Researcher: The difficulty here is a mixed surface. The target's strands offer a stripe of valines, but arginines and a lysine sit among them, and the loops alongside expose a phenylalanine and a methionine. A binder has to cover the greasy parts without leaving the charges unanswered. These are the chains I have.
Target, a DUF6393 family protein from Pseudomonadota: MSRLLQEVFSSPVPTGFQQVDVSARVRTIVPMGKTRSQVLAALETVSSSKIVIDLPEQLVVRHDKGRPMLDPDARSVVMTFSFNKQHNLTGVRAVYLKSQ
Starting binder, 86 residues: QFEFELSMVKRLGKKVPKLSKSSRKRFERAKKKFLEQIKAYKNIPESNPNYLEVRIHIKLTAEDYFEEMLEIFDDEELLEELLAEN

Predicted complex (target, then binder):
């Protein structure tokens, strides 16, 4: 997970409210069929993560780089993980955004 | 939606002259960014394929700027006085 975030955050900083879809990159590290517990374990290895929504069918997490008032390049990745009734991963959305 | 935060920002704004020059600049920048986030939050189209992610991001970012404004006053030792008012 941390190598993925290093790759995402090394990309050019989004401008304004530009939305950069990084879902495919996240899916290479967290492929379909992972259990909800396996996804949570992967997230716990990242110190900057904050769980925003924690439901049986959905996890939403925000990873931050930089501070909005101190770092002009402050930015975040918001990740949405969707699960079926068997608690297996069926969807990943991830969006890279400026924290301006 | 951000009624408490907007009310508090107005109260803080009345005390801006008590801040140092550098703190005034930080505050005015944070206030500008906060208001920009609130406006953007209200205007996110529901048709946006990233609607959930964008709304969450903007809301949390607005909260970050609000907390920065409070932190500026706390650093100047003015926050407790302000919070003690009605």
């Amino acid at each position: 997970m941390s190598r993925l975030l290093q790759e995402v955050f090394s990309s050019p900083v989004p401008t304004g409210f530009q939305q950069v879809d990084v879902s495919a990159r996240v899916r290479t590290i967290v492929p379909m069929g992972k259990t909800r517990s396996q996804v949570l374990a992967a997230l716990e290895t990242v110190s900057s993560s904050k769980i925003v929504i924690d439901l049986p069918e959905q996890l939403v997490v925000r990873h931050d780089k930089g501070r909005p008032m101190l770092d002009p390049d402050a930015r975040s990745v918001v990740m949405t993980f969707s699960f079926n009734k068997q608690h297996n991963l069926t969807g990943v959305r991830a969006v890279y955004l400026k924290s301006q | 939606q951000f009624e408490f935060e907007l009310s508090m920002v107005k109260r803080l704004g009345k005390k801006v002259p008590k801040l140092s020059k550098s703190s005034r600049k930080r505050f005015e920048r944070a206030k500008k960014k906060f208001l920009e986030q609130i406006k953007a939050y209200k205007n996110i189209p529901e048709s946006n394929p990233n609607y959930l992610e964008v709304r969450i991001h903007i809301k949390l970012t607005a909260e970050d700027y609000f907390e920065e404004m409070l932190e500026i006053f706390d650093d100047e030792e003015l926050l407790e006085e302000l919070l003690a008012e009605n």
What does the starting binder do at this site?

Modeller: Its helix 3 lies over the strands, its helix 2 faces the target's F17 and M69, and the loop between them reaches the target's Q19 and R93. Nothing here is measured: a model computes the structures, and its assessment of each interface supplies the outcomes. The starting binder is the first baseline.

Researcher: Trial 1 pairs E53S with H57I, both on helix 3. If they were adopted, would they be worth keeping for binding purposes?

Modeller: No, predicted binding declines sharply, and the baseline stays. In the baseline, binder E53 forms a salt bridge with target R93, hydrogen-bonds to T80 and packs on V78 and V95. H57 hydrogen-bonds to R62 and to the backbone of K98, and packs on L97 and S99. With both replaced, the model no longer settles on a docked arrangement, so there are no new contacts to read. A likely reason is that serine and isoleucine cannot replace that charge and polarity, though the pair can't be separated.

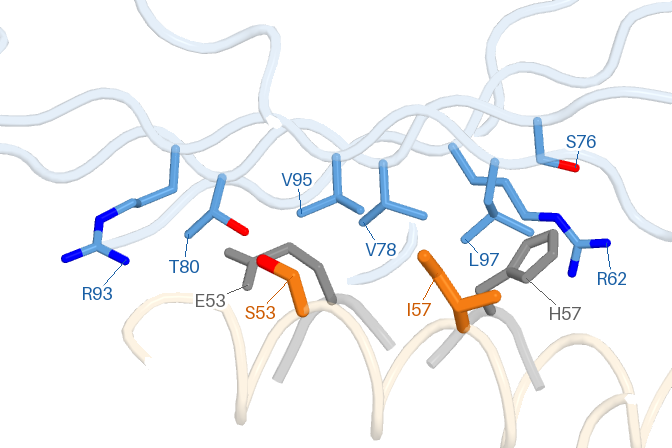
Close-up of H57I and E53S near target residues R62, T80, R93 and L97, with old side chains gray, new ones orange and the target's residues blue. Here and below, any dashes link polar atoms that lie close in one sampled model; the text goes by what most predictions agree on, which may be fewer bonds.

Researcher: Trial 2 makes I58Y and T61I, also on helix 3. Are they likely to hurt the interaction with the target?

Modeller: No, they should actually help: predicted binding improves, and both replacements join the baseline. Binder I58 packs on target F17, and so does Y58. T61 hydrogen-bonds to R62 and packs on S99; I61 keeps only the packing. The E53 salt bridge with R93 also drops out. Tyrosine probably suits F17 because it sets one aromatic ring against another, but the trial doesn't isolate it.

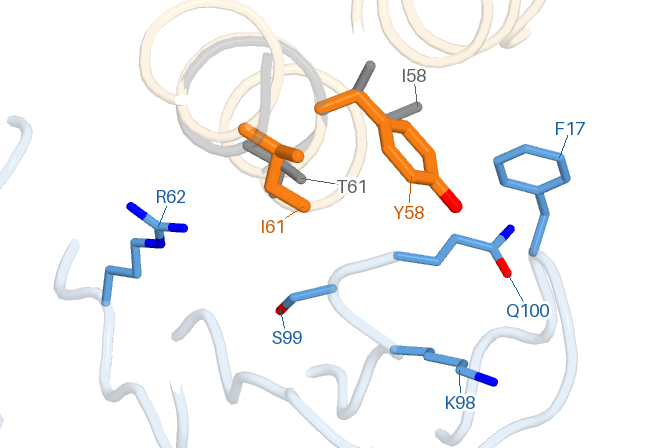
Close-up of I58Y and T61I near target residues F17, R62 and S99.

Researcher: Trial 3 combines Q37K on helix 2 with E53I and E68M on helix 3. Does this give the binder better affinity for the target than the baseline has?

Modeller: No, much poorer affinity is predicted, and the baseline is unchanged. I53 still packs on the target's V78, R93 and V95, but it loses the hydrogen bond E53 makes to T80. K37, like Q37, makes only slight contact near Q100, and M68 rests on M69 just as E68 does. The likeliest cost is a greasy side chain where a charged one faces R93, though three replacements share the result.

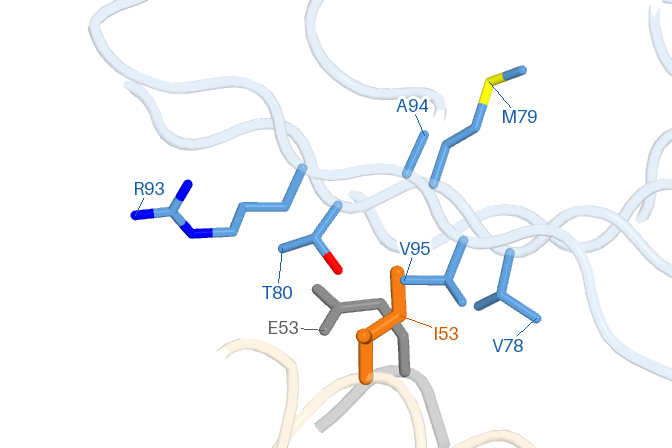
Close-up of E53I near target residues V78, T80, R93 and V95.

Researcher: Trial 4 brings K33Q on helix 2, N48S in the loop and I61T on helix 3. Do they leave binding intact?

Modeller: Yes, predicted binding is essentially untouched, so the baseline stays. Q33 loses K33's hydrogen bond to the backbone of target Q100, and S48 loses N48's hydrogen bond to Q19. In return T61 regains its hydrogen bond to R62 while still packing on S99. Gains and losses may simply offset each other. Position 61 seems to accept either threonine or isoleucine, with the caveat that two other replacements came along.

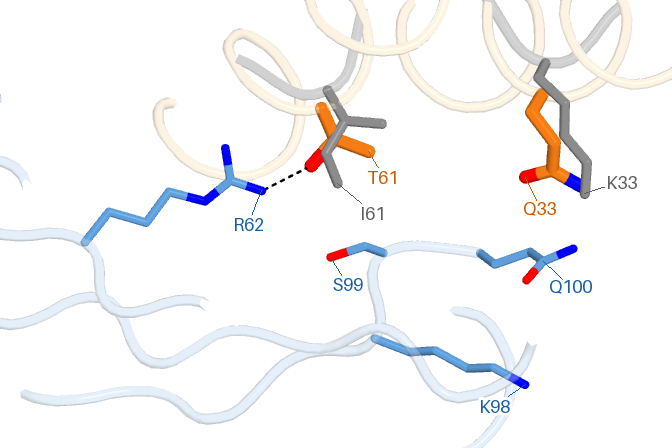
Close-up of I61T and K33Q near target residues R62, S99 and Q100.

Researcher: Trial 5 introduces A40Y at the far end of helix 2 and N48D in the loop. Should we expect the binder to improve?

Modeller: No, no meaningful change is expected, and neither is carried forward. A40 packs on target F17; Y40 does too and also reaches Q100. D48 keeps N48's hydrogen bond to Q19. The added ring brings more contact but no predicted benefit, and the contacts don't say why.

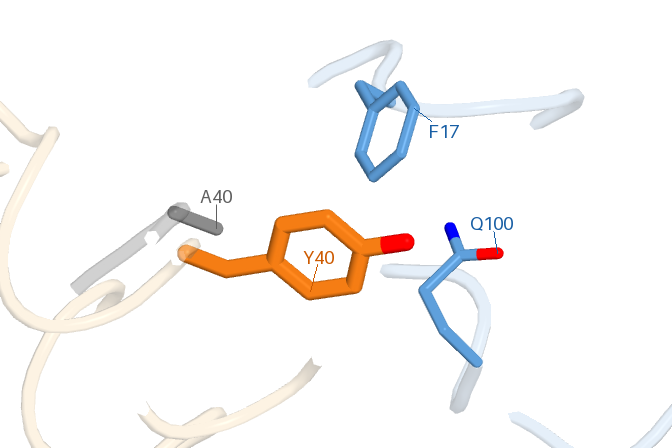
Close-up of A40Y near target residues F17 and Q100.

Researcher: Trial 6 has E36Y on helix 2 and I56W in the middle of helix 3. Can I order them without worrying about losing binding?

Modeller: No, binding likely drops, and by a large margin in the prediction; the baseline stands. E36 has no steady contact with the target, whereas Y36 packs on F17 and Q100. I56 packs on V60, and W56 spreads over V52, I53 and V60. Meanwhile A40 and Y58 both lose their packing on F17. Tryptophan is probably too bulky for this spot between helix and strands, though Y36 may share the blame.

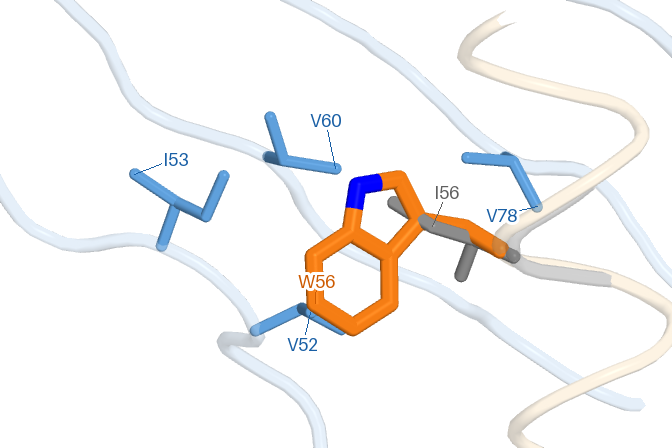
Close-up of I56W near target residues V52, I53 and V60.

Researcher: Trial 7 replaces K33 with tyrosine and E68 with glutamine, K33Y and E68Q. Would they be worth keeping for binding purposes?

Modeller: No, predicted binding declines, and the baseline stays. Y33 only grazes target Q100, without K33's hydrogen bond to its backbone. Q68 still packs on M69, as E68 does, but binder Y65 loses its contacts with Q100. Those same losses around Q100 appear in trial 4, where predicted binding holds, so the contacts alone don't explain this decline.

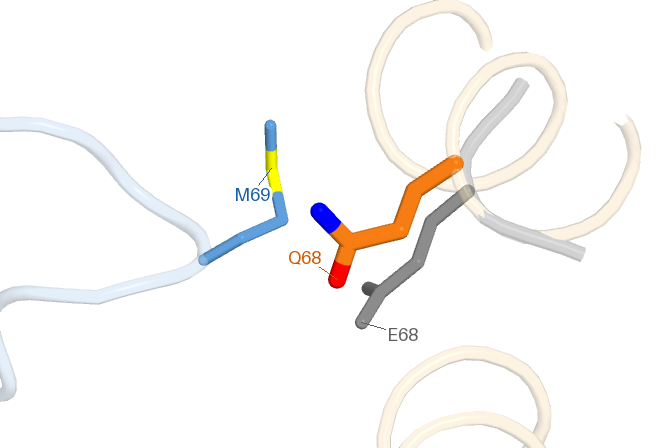
Close-up of E68Q near target residue M69.

Researcher: Trial 8 puts opposite charges on helix 3, with L60E and E68K. Is that likely to hurt the interaction?

Modeller: Yes, it likely hurts it badly, and the baseline is kept. L60 packs on the target's V52 and R62. E60 keeps that packing and adds salt bridges to K50 and R62, while K68 still rests on M69. Yet predicted binding falls a long way. One plausible reason is that a charged group pays a price for sitting against V52 that the salt bridges don't repay, but E68K may contribute.

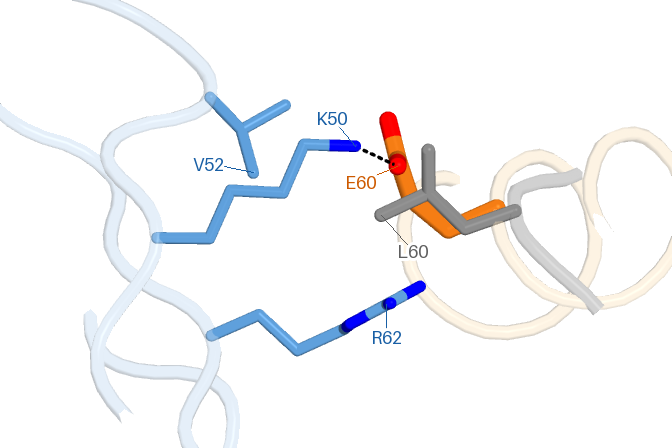
Close-up of L60E near target residues K50, V52 and R62.

Researcher: Trial 9 tries N50E in the loop and D64E on helix 3. Does this give better affinity than the baseline has?

Modeller: No, poorer affinity is predicted, and neither is adopted. N50 hydrogen-bonds to the target's Q19 and R93 and packs on V95; E50 keeps only a hydrogen bond from its own backbone to R93. Binder E64 gains a salt bridge with R62 but comes close to the target's own D64. Repulsion between those two negative charges may offset the salt bridge, alongside what N50 gives up.

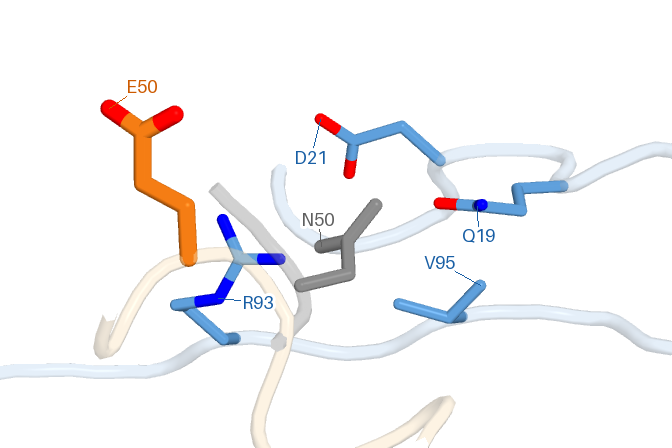
Close-up of N50E near target residues Q19, R93 and V95.

Researcher: Trial 10 uses I61T again, now with D64Q beside it on helix 3. Does the pair leave binding intact?

Modeller: Yes, and it is predicted to improve it, so both replacements enter the baseline. Binder D64 barely meets the target, while Q64 hydrogen-bonds to R62 and to the target's D64, and packs on P68. T61 again hydrogen-bonds to R62 and packs on S99. A neutral, polar glutamine can probably satisfy both a positive and a negative neighbor, which an acid cannot. Since I61T makes little predicted difference in trial 4's company, D64Q is the likelier source of the gain, but that isn't proven.

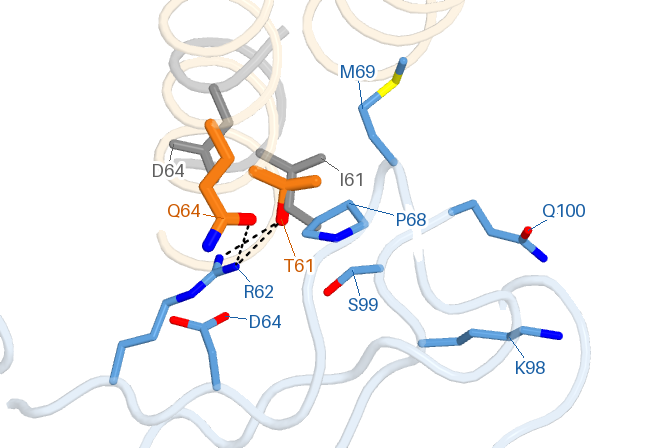
Close-up of I61T and D64Q near target residues R62, D64, P68 and S99.

Researcher: Trial 11 swaps H57 for leucine and Y65 for isoleucine on helix 3, H57L and Y65I. Should we expect the binder to improve?

Modeller: No, expect a steep decline; the baseline stays. H57's side chain hydrogen-bonds to the target's S76 and to the backbone of K98. L57 loses both, although it packs widely, on S76, V77, V78, V95 and L97, and its backbone still hydrogen-bonds to R62. I65 stays on P68 and M69 but gives up Y65's contacts with Q100. More greasy contact apparently doesn't replace the histidine's polar role, though Y65I clouds the reading.

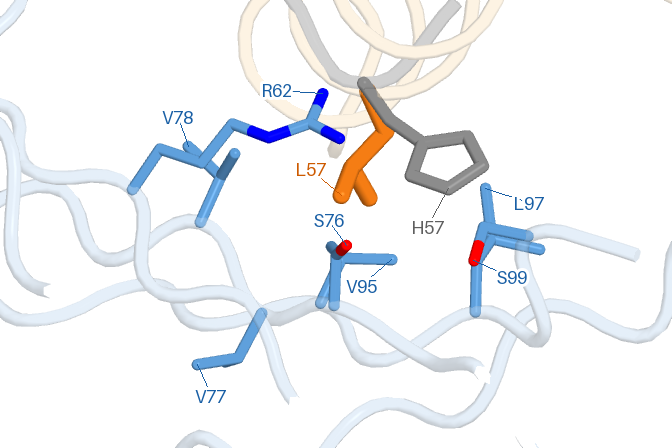
Close-up of H57L near target residues S76, V78, V95 and L97.

Researcher: Trial 12 is K33R on helix 2 with E71L near the end of helix 3. Can I order them without worrying about losing binding?

Modeller: Yes, binding should hold steady by this prediction, and the baseline is unchanged. R33 still packs on target Q100 but loses K33's hydrogen bond to its backbone. L71 gives up E71's salt bridge with R67. Arginine keeps lysine's positive charge, which may be why position 33 tolerates it.

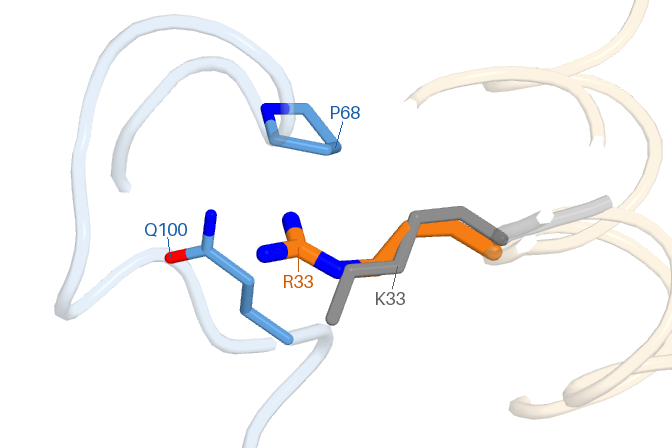
Close-up of K33R near target residues P68 and Q100.

Researcher: Trial 13 pairs R29H on helix 2 with E68D on helix 3. Would they be worth keeping for binding purposes?

Modeller: Not especially; predicted binding barely changes, and the baseline stays. H29 packs on target M69 as R29 does, without the hydrogen bond to its backbone. D68 retains both E68's salt bridge with R67 and its packing on M69. Aspartate carries the same charge on a shorter side chain, which probably explains how little shifts there.

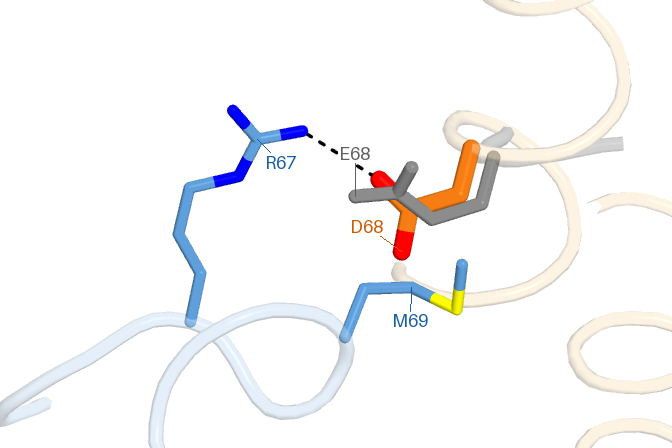
Close-up of E68D near target residues R67 and M69.

Researcher: Trial 14 makes R29F and Q37F on helix 2, plus P49R in the loop. Are they likely to hurt the interaction with the target?

Modeller: No, they should help: predicted binding improves, and all three join the baseline. F29 packs on the target's M69 and Q100, giving up R29's hydrogen bond to the backbone of M69. F37 packs on F17 and S99, where Q37 barely reaches Q100. R49 adds a hydrogen bond from its backbone to R93. Large aromatic side chains probably suit the exposed F17 and M69, but the three can't be ranked.

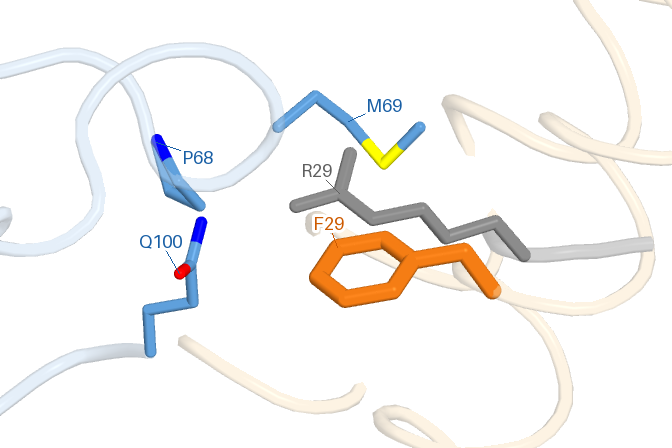
Close-up of R29F near target residues P68, M69 and Q100.

Researcher: Trial 15 sets K33E on helix 2 beside E68D on helix 3. Does this give better affinity than the baseline has?

Modeller: No, much poorer affinity is predicted, and the baseline stays. E33 packs on target Q100 and even gains a hydrogen bond to it, while D68 packs on M69 and forms a salt bridge with R67. F29 loses Q100, and the loop loses N48's bond to Q19 and R49's to R93. Because E68D is harmless in trial 13's prediction, suspicion falls on the reversed charge at 33, though the contacts don't show how it does the damage.

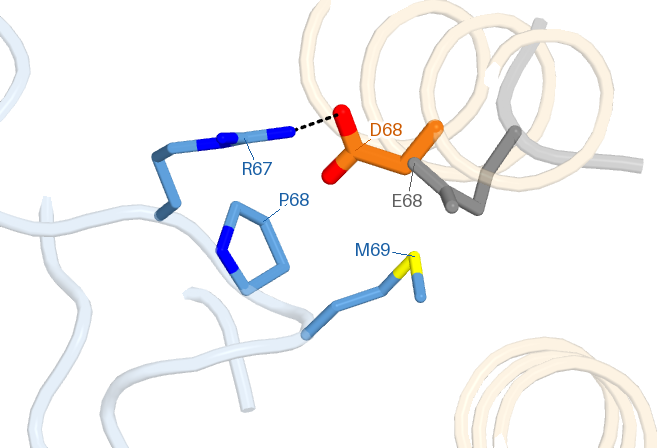
Close-up of E68D near target residues R67, P68 and M69.

Researcher: Trial 16 keeps E68D but pairs it with I38V on helix 2. Do these leave binding intact?

Modeller: Yes, essentially untouched in the prediction, and the baseline stands. Neither I38 nor V38 has a steady contact with the target, and D68 packs on M69 as E68 does. Q64 loses its hydrogen bond to R62 without visible cost. Both replacements are conservative, which probably accounts for the result, and it strengthens the suspicion about K33E.

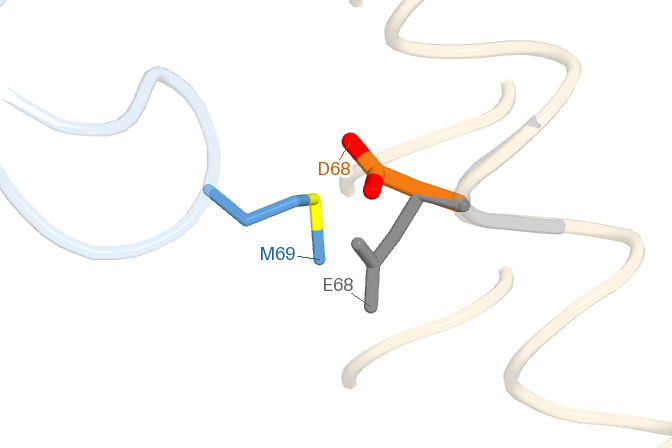
Close-up of E68D near target residue M69.

Researcher: Which design comes out best, and what does this target want from a binder?

Modeller: The best is the baseline set by trial 14, which carries R29F, Q37F, P49R, I58Y and D64Q relative to the start. Its predicted binding is far better than the starting binder's.
Final binder: QFEFELSMVKRLGKKVPKLSKSSRKRFEFAKKKFLEFIKAYKNIPESNRNYLEVRIHYKLTAEQYFEEMLEIFDDEELLEELLAEN

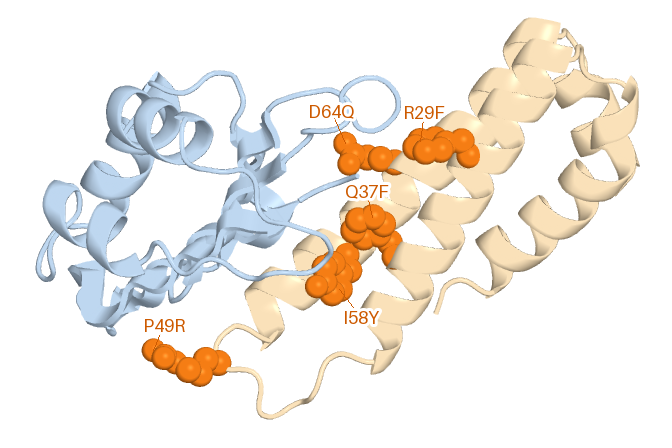
The whole final complex, with the target pale blue, the binder pale orange and the side chains that differ from the start as orange spheres.

Modeller: The predictions favor a helix 3 that mixes greasy and polar side chains in a fixed order. At 53, keep the glutamate that meets T80 and R93; at 57, keep the histidine that serves R62 and the backbone of K98. Every replacement tried at either position belongs to a trial with a large predicted loss, always with a partner. At 56 and 60, isoleucine and leucine suit V52 and V60; tryptophan at 56 and glutamate at 60 are best avoided, with the same caveat.

Around F17 and M69, aromatic side chains look favorable at 29, 37 and 58, though each arrived in company. At 64, between R62 and the target's D64, neutral glutamine looks better than an acid. At 33, lysine serves well, arginine and glutamine appear tolerable, tyrosine is doubtful and glutamate is the one to avoid. At 68, aspartate can stand in for glutamate, while methionine, glutamine and lysine appear only in trials with predicted losses. Positions 48 and 61 look forgiving. Above all, added contacts or salt bridges don't guarantee better predicted binding: the side chain has to match its neighbors in size, charge and polarity.